The target is the MarR family transcriptional regulator / GNAT acetyltransferase from Sandaracinus amylolyticus, or possibly one domain of it.

Target sequence: MTTSTTTVPTGERDALRLRASLQRVVRLSGALEPDRTACGLDLSPSHAHALMLLASAPERSLAPRDLAGALGLDKSSATRLVQRMTDAGHLEAARDAENARFVRLALTAKGARAARTVERASLERHARLVAAIPRRERARVLGAIEILAEAMAAVPPGGEG

Starting nanobody, numbered sequentially along the chain: QVQLVETGGGLVQPGGSLRLSCAASGFISYEHYIGWARQVPGKGLEWVSYISSSGLTRYQDSVKGRFTISRDNAKSTVYLQMNSLKPEDTAVYYCATFLLLRRGRLLPLSWGQGTQVTVSS

Predicted complex (target, then binder):
């Protein structure tokens, strides 16, 4: 009976490979740039993402904690984002229809128009990226990313709640 | 915007089966999951099962092995096949779309009207 001799156990090797792959994707996406704009628009990536999330939400609104959670932002970062969106005329506070003690964050008409612009630009950018993937590999890539996202949701980093 | 319509609920004896259908219209983002939540009498809403745009499925532990979620892209319909039904499965079942958040939280975005499932001898 023979055993494979390696310097790194198989499970540890897979962990190192995943870490390297994720680090590469993050770097190549431009996500580490401190002043990065979304798809060439005059908006931060989080501002653009928030517009798209709200546009697809019921009544184009979300509770503040749900917006923060959906974007993966802590409270202070979410507060700053909400302020920037409000100052831009994209967002307003509204009373929750079912419980007036709670506030919902809703897109304004200007915010909804901005969301459509962001959606178009985002789609164009991602279409170019998909075109750079060999056609026969596209389904595999998209499926793999979805599996990874599921795993990330099930095993949150640092025991965050 | 997105509209979800459930059918297939009813009264069934313990051990029986039902198949719920959810017809979807409108655009559902590929980021969103579609599936089923249920309102159990005297308790809050709880998720049951969901399926992604690529067919990835998840089930609550209490229904695993008994329930099967599937989709028919041609009909824009999601199904929940419920076998070996128990009185504890009695609930109003809602079709919903979800955003998946950290710690496995599901943020519901769109809901159907619900369909009653009653499991009673």
């Amino acid at each position: 009976m023979t055993t494979s001799t390696t310097t790194v156990p198989t499970g540890e090797r897979d962990a190192l490979r995943l870490r390297a792959s994720l680090q590469r994707v993050v770097r190549l996406s431009g996500a580490l740039e401190p002043d990065r704009t979304a798809c060439g628009l005059d908006l931060s990536p989080s501002h653009a993402h928030a517009l798209m999330l709200l546009a697809s939400a019921p009544e184009r609104s979300l509770a503040p904690r749900d917006l923060a959670g959906a974007l993966g932002l802590d409270k202070s970062s979410a507060t700053r984002l909400v302020q920037r969106m409000t100052d831009a005329g994209h967002l307003e506070a509204a009373r929750d229809a079912e419980n007036a003690r709670f506030v919902r964050l809703a897109l304004t008409a200007k915010g909804a128009r901005a969301a459509r612009t962001v959606e178009r630009a985002s789609l164009e950018r991602h279409a170019r990226l998909v075109a750079a993937i060999p056609r026969r590999e596209r389904a595999r890539v998209l499926g793999a990313i979805e599996i990874l996202a599921e795993a990330m949701a099930a095993v949150p980093p640092g025991g965050e709640g | 915007q997105v509209q979800l319509v459930e059918t297939g609920g009813g009264l069934v004896q313990p051990g029986g089966s039902l198949r719920l259908s959810c017809a979807a219209s409108g655009f559902i983002s590929y980021e969103h999951y579609i599936g089923w939540a249920r309102q159990v009498p005297g308790k809050g809403l709880e998720w049951v099962s969901y399926i992604s745009s690529s067919g990835l499925t998840r089930y609550q532990d209490s229904v695993k092995g008994r329930f099967t979620i599937s989709r028919d892209n041609a009909k824009s319909t999601v199904y929940l096949q419920m076998n070996s039904l128990k009185p504890e499965d009695t609930a109003v079942y809602y079709c919903a779309t979800f955003l998946l958040l950290r710690r496995g939280r599901l943020l519901p975005l769109s809901w159907g009207q619900g369909t009653q499932v009653t499991v009673s001898s």

Every structure and outcome here is a computed prediction, with nothing measured in a lab.

## Mutant 1: L56V and L107F

The template, meaning the best design so far, is at first the starting nanobody. Its L56 in CDR2 lies against the target's I147 and E150, and its L107 in CDR3 against D66. What happens with L56V and L107F together?

Prediction: The mutant ranks lower, and the model cannot place it reliably on the target. A shorter valine might lose reach, or a rigid ring might crowd D66, but neither can be singled out.

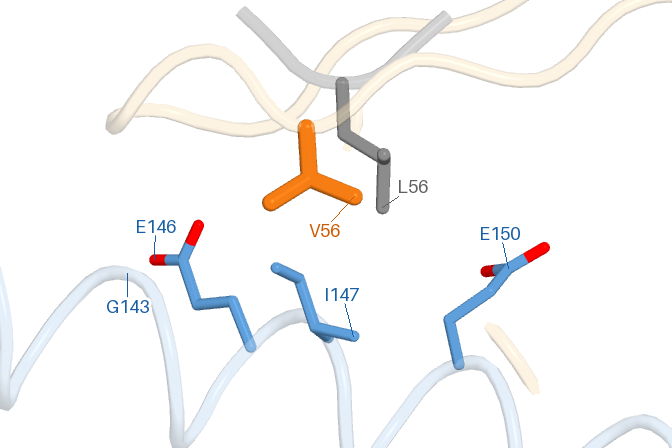
L56V beside the target's G143, E146, I147 and E150, with the old side chain gray, the new one orange and target residues blue. These views use one predicted model apiece and draw its polar contacts as dashes; a bond that most other predictions lack is treated as absent in the text.

## Mutant 2: S54I and L101F

The binder's S54 in CDR2 hydrogen-bonds to the target's E146, while L101 in CDR3 rests on G69 and A70. How do the larger, nonpolar replacements S54I and L101F fare?

Prediction: This pair ranks far lower, with no dependable binding pose. Isoleucine lacks serine's hydroxyl, and phenylalanine may fit poorly against the helix at G69 and A70. Either could contribute.

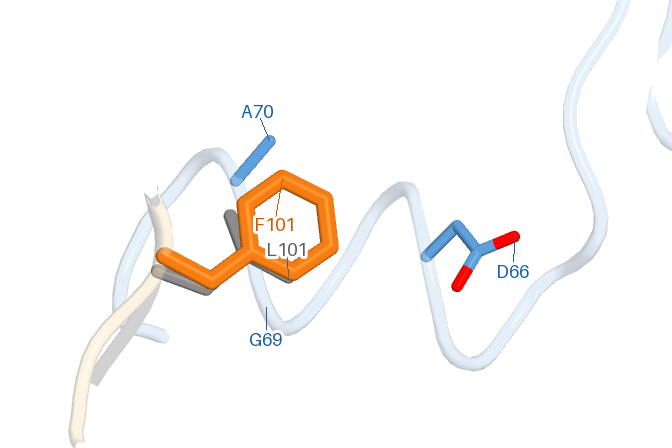
L101F with the target's D66, G69 and A70.

## Mutant 3: L100F and L109E

In CDR3, L100 sits against the target's E150 and A153, and L109 against the loop residue P58. What do L100F and L109E do?

Prediction: The ranking drops, and the mutant's position on the target is uncertain. Glutamate puts a charge where leucine met a nonpolar proline, a plausible cost, though the new ring at 100 may also matter.

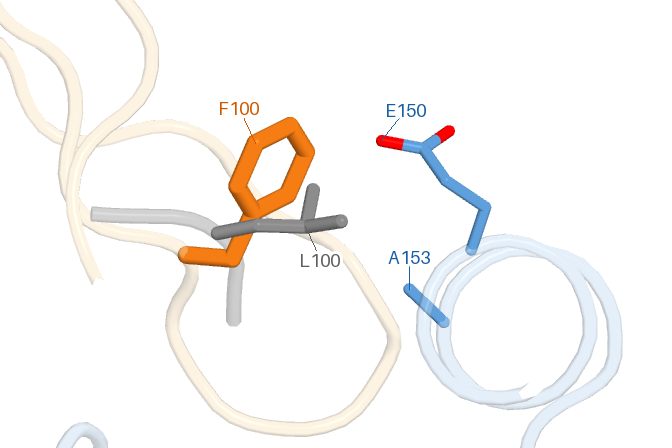
L100F laid onto the earlier design's pose, with the target's E150 and A153.

## Mutant 4: L101V and L107F

The binder's L101 and L107 meet one helical stretch of the target, the first at G69 and A70 and the second at D66. What if L101V shrinks one while L107F enlarges the other?

Prediction: The result ranks far lower, again without a trustworthy pose. Both mutants containing F107 have lost ground, but each carries a second replacement, so the ring's share is unknown.

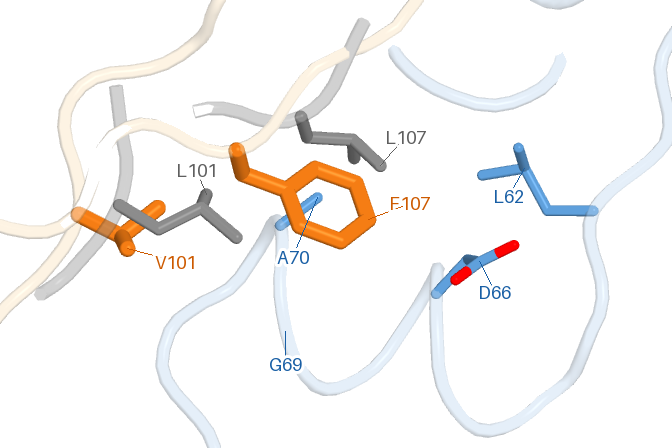
L101V and L107F near the target's L62, D66, G69 and A70.

## Mutant 5: R103G and L109M

R103 in CDR3 makes a backbone-to-backbone hydrogen bond with the target's A153, and L109 touches P58. Where do R103G and L109M leave the design?

Prediction: It ranks higher and becomes the template. G103 keeps the bond to A153, which needs no side chain, and M109 now lies against A57. Glycine may let the loop bend more easily, or flexible methionine may suit the target's loop; the credit cannot be divided.

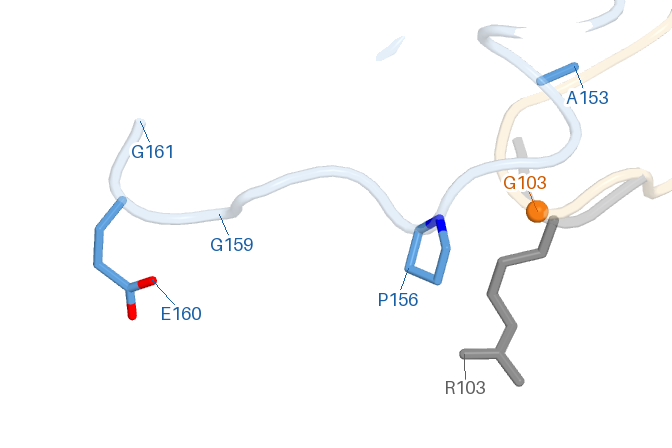
R103G with the target's A153, P156, G159, E160 and G161.

## Mutant 6: G104R

The binder's G104 also hydrogen-bonds to the target's A153, backbone to backbone. What is the effect of G104R alone?

Prediction: The mutant ranks higher, so R104 is carried forward. It retains the backbone bond, forms a salt bridge with E150, hydrogen-bonds to that residue's backbone and lies across A153 and A154. The binder's Y50 gains a hydrogen bond to E150 too. Arginine probably suits this spot because its long stem covers the alanines while its positive tip reaches the glutamate.

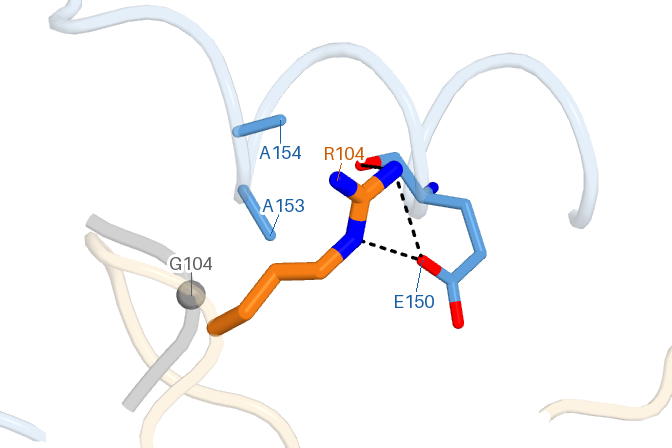
G104R with the target's E150, A153 and A154.

## Mutant 7: S52E and L101I

S52 in CDR2 hydrogen-bonds to the target's E146, and L101 covers G69 and A70. How does the template respond to S52E and L101I?

Prediction: The pair ranks lower. I101 keeps leucine's partners, but E52 presses against E150, bringing two negative charges together. The S54 bond to E146 and the R104 salt bridge disappear, while the binder's W111 gains contact with P58. Repulsion is a likely cause, although isoleucine's different shape may add to it.

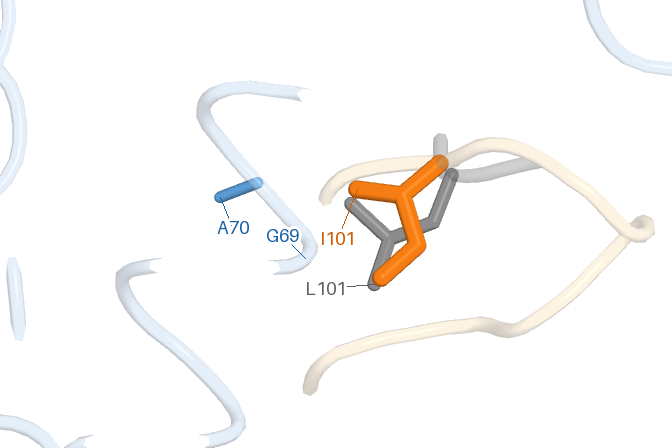
L101I against the target's G69 and A70.

## Mutant 8: M109K

The template's M109 lies against the target's A57. What follows from M109K, which brings a similarly long but charged side chain?

Prediction: This single replacement ranks far lower. K109 only grazes A57 and L62, and the binder's L101 loses contact with A70. The patch appears to prefer a nonpolar partner, which also fits the drop when glutamate was tried here in mutant 3.

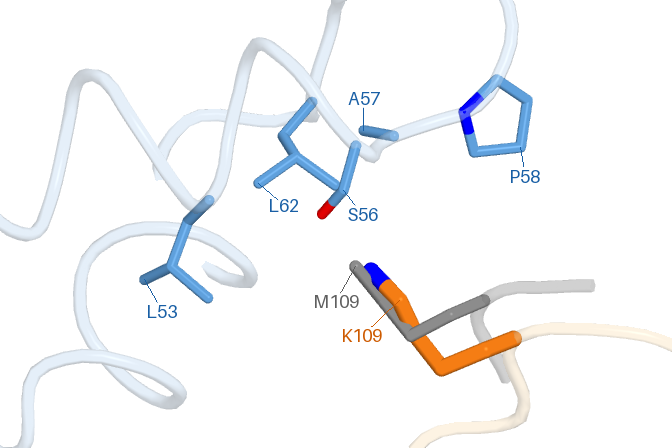
M109K among the target's L53, S56, A57, P58 and L62.

## Mutant 9: L101F and L107V

The binder's L101 still rests on G69 and A70, and L107 on D66. What if the first grows and the second shrinks, through L101F and L107V?

Prediction: The design falls far below the template. F101 touches D66 as well as G69 and A70, and V107 still reaches D66, so the contacts do not explain the fall. Leucine's particular shape may matter at one or both positions.

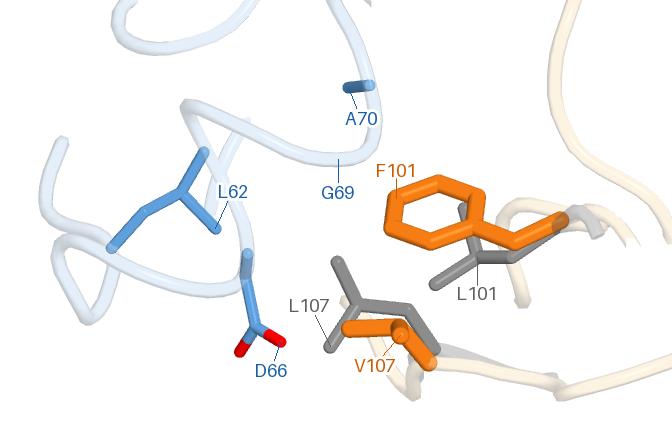
L101F and L107V with the target's L62, D66, G69 and A70.

## Mutant 10: S54F and R104G

The binder's S54 hydrogen-bonds to E146 through both backbone and side chain, while R104 engages E150, A153 and A154. How do S54F and R104G compare?

Prediction: Together they rank lower. F54 leans on E146 without hydrogen bonds, and G104 keeps only the backbone bond to A153. Since arginine improved on glycine in mutant 6, its removal probably accounts for at least part of the decline.

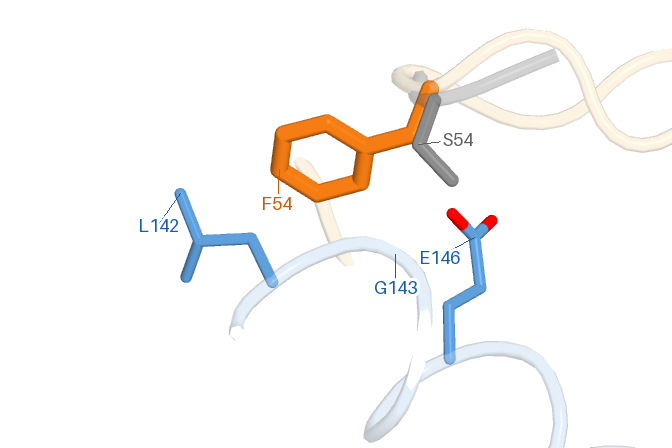
S54F beside the target's L142, G143 and E146.

## Mutant 11: S53H and S54E

In CDR2, S53 and S54 both hydrogen-bond to the target's E146. What comes of replacing them through S53H and S54E?

Prediction: The ranking is about level, and the template stays. H53 scarcely reaches E146, and E54 lies against it with no hydrogen bond. These serine bonds therefore seem dispensable, at least in this combination. The contacts do not show why an acid is tolerated beside E146.

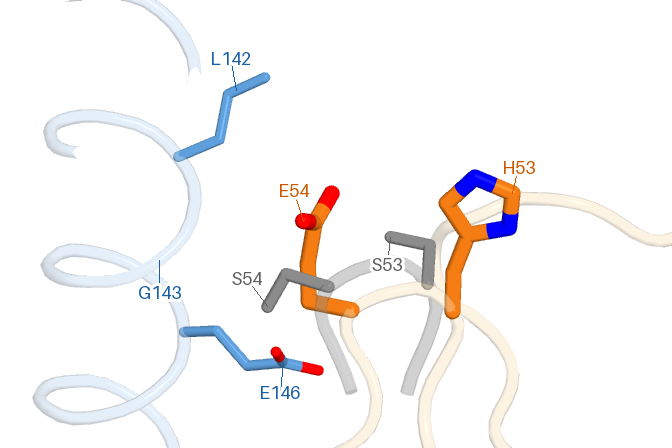
S53H and S54E with the target's L142, G143 and E146.

## Mutant 12: I34L and S53Y

I34 in CDR1 has no consistent contact with the target, while S53 hydrogen-bonds to E146. What do I34L and S53Y bring?

Prediction: The mutant ranks higher, and both replacements enter the template. L34 likewise makes no lasting contact, and Y53 only brushes E146, leaving the gain unexplained by contacts. An effect on how the binder's loops sit is possible.

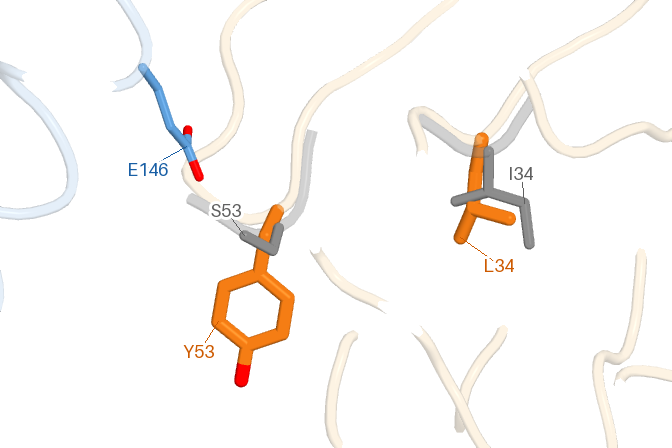
I34L and S53Y with the target's E146.

## Mutant 13: L101S and R104G

The binder's L101 covers G69 and A70, and R104 spans A153 and A154 while pairing with E150. What happens when L101S and R104G shorten both?

Prediction: The design ranks far lower. S101 only skims G69, A70 and A153, and G104 is left with its backbone bond, although the binder's L56 picks up contact with I147. Losing both nonpolar cover and a salt bridge probably explains the drop.

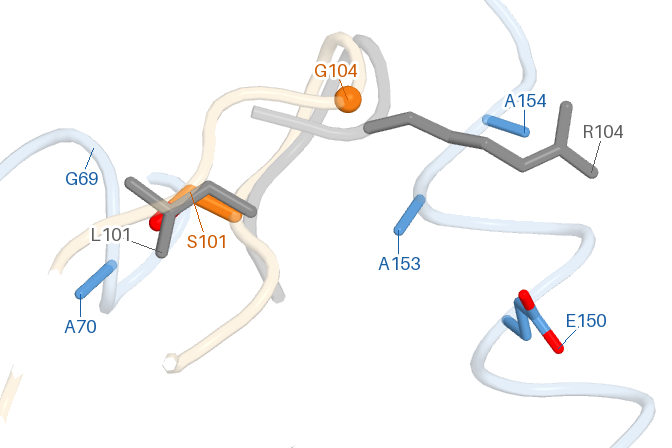
L101S and R104G with the target's G69, A70, E150, A153 and A154.

## Mutant 14: L100Y and L107R

The binder's L100 lies against E150 and A153, and L107 against D66. How do L100Y and L107R fare beside these acidic target residues?

Prediction: They rank far lower, and no reliable pose emerges. Tyrosine could in principle hydrogen-bond to E150 and arginine pair with D66, but a nearby acid does not guarantee room or suitable geometry. Which replacement costs more is unresolved.

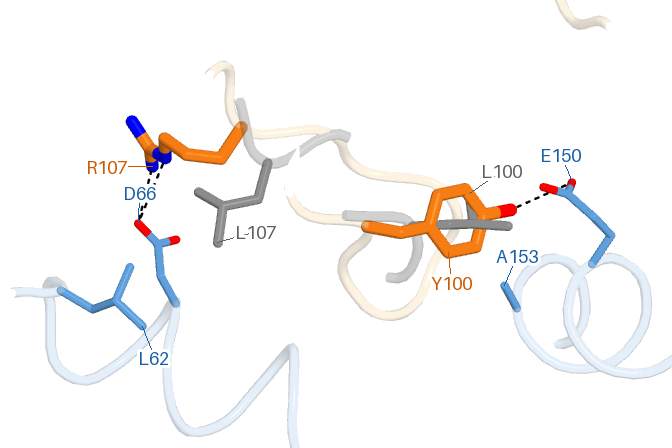
L100Y and L107R with the target's L62, D66, E150 and A153.

## Mutant 15: G103N

The template's G103 bonds to the target's A153 through the backbone. What does adding a polar side chain with G103N do?

Prediction: The ranking is essentially unchanged, so glycine stays. N103 makes the same bond, as arginine did originally, suggesting that the backbone matters more here than the side chain.

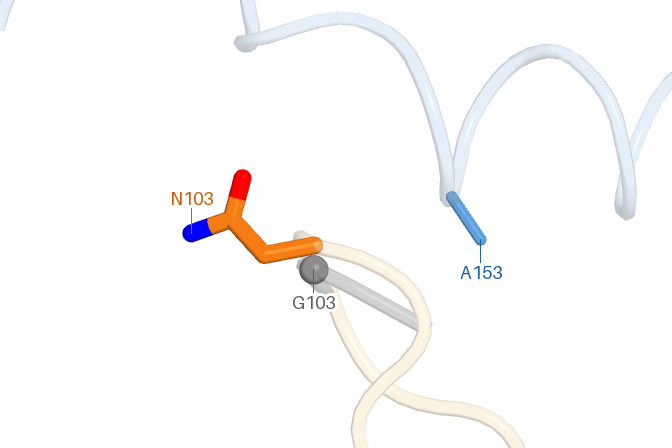
G103N beside the target's A153.

## The resulting design

The best design overall is mutant 12, carrying I34L, S53Y, R103G, G104R and L109M. It ranks far higher than the starting nanobody, and its predicted interface is moderately confident.

Final sequence: QVQLVETGGGLVQPGGSLRLSCAASGFISYEHYLGWARQVPGKGLEWVSYISYSGLTRYQDSVKGRFTISRDNAKSTVYLQMNSLKPEDTAVYYCATFLLLRGRRLLPMSWGQGTQVTVSS

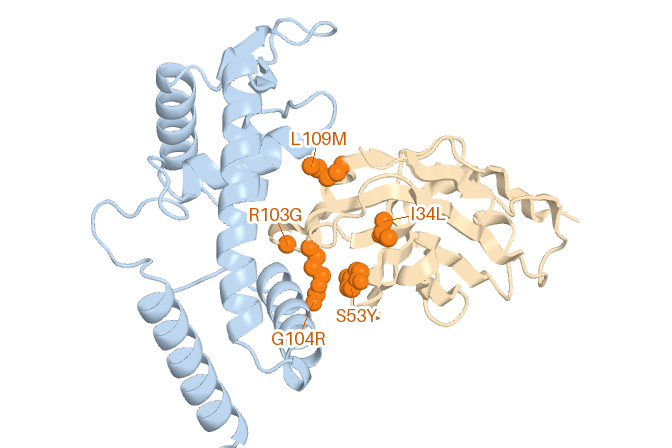
The whole final complex, with the target pale blue, the binder pale orange and side chains that differ from the start as orange spheres.

## What this target wants

The predictions favor a binder built around the target's helical E150 and A153. E150 takes salt bridges from the binder's R58 and R104, a hydrogen bond from Y50, and packing from L56 and L100. A153 bonds to the backbone at 103 and 104. Arginine at 104 is the one gain traced to a single replacement, whereas 103 accepts glycine or asparagine about equally.

Along the target's D66, G69 and A70, the predictions favor keeping leucines at 99, 101 and 107, with R102 reaching G72 and P157. Every mutant that alters L100, L101 or L107 ranks lower, though always with two replacements at once, and L99 is untested. Near A57 and P58, nonpolar side chains such as M109 and W111 are preferred.

S52 and S54 supply hydrogen bonds to the target's E146, but 53 and 54 tolerate some change. The predictions argue against a charge at 109, against removing R104 and, less certainly, against an acid at 52 beside E150.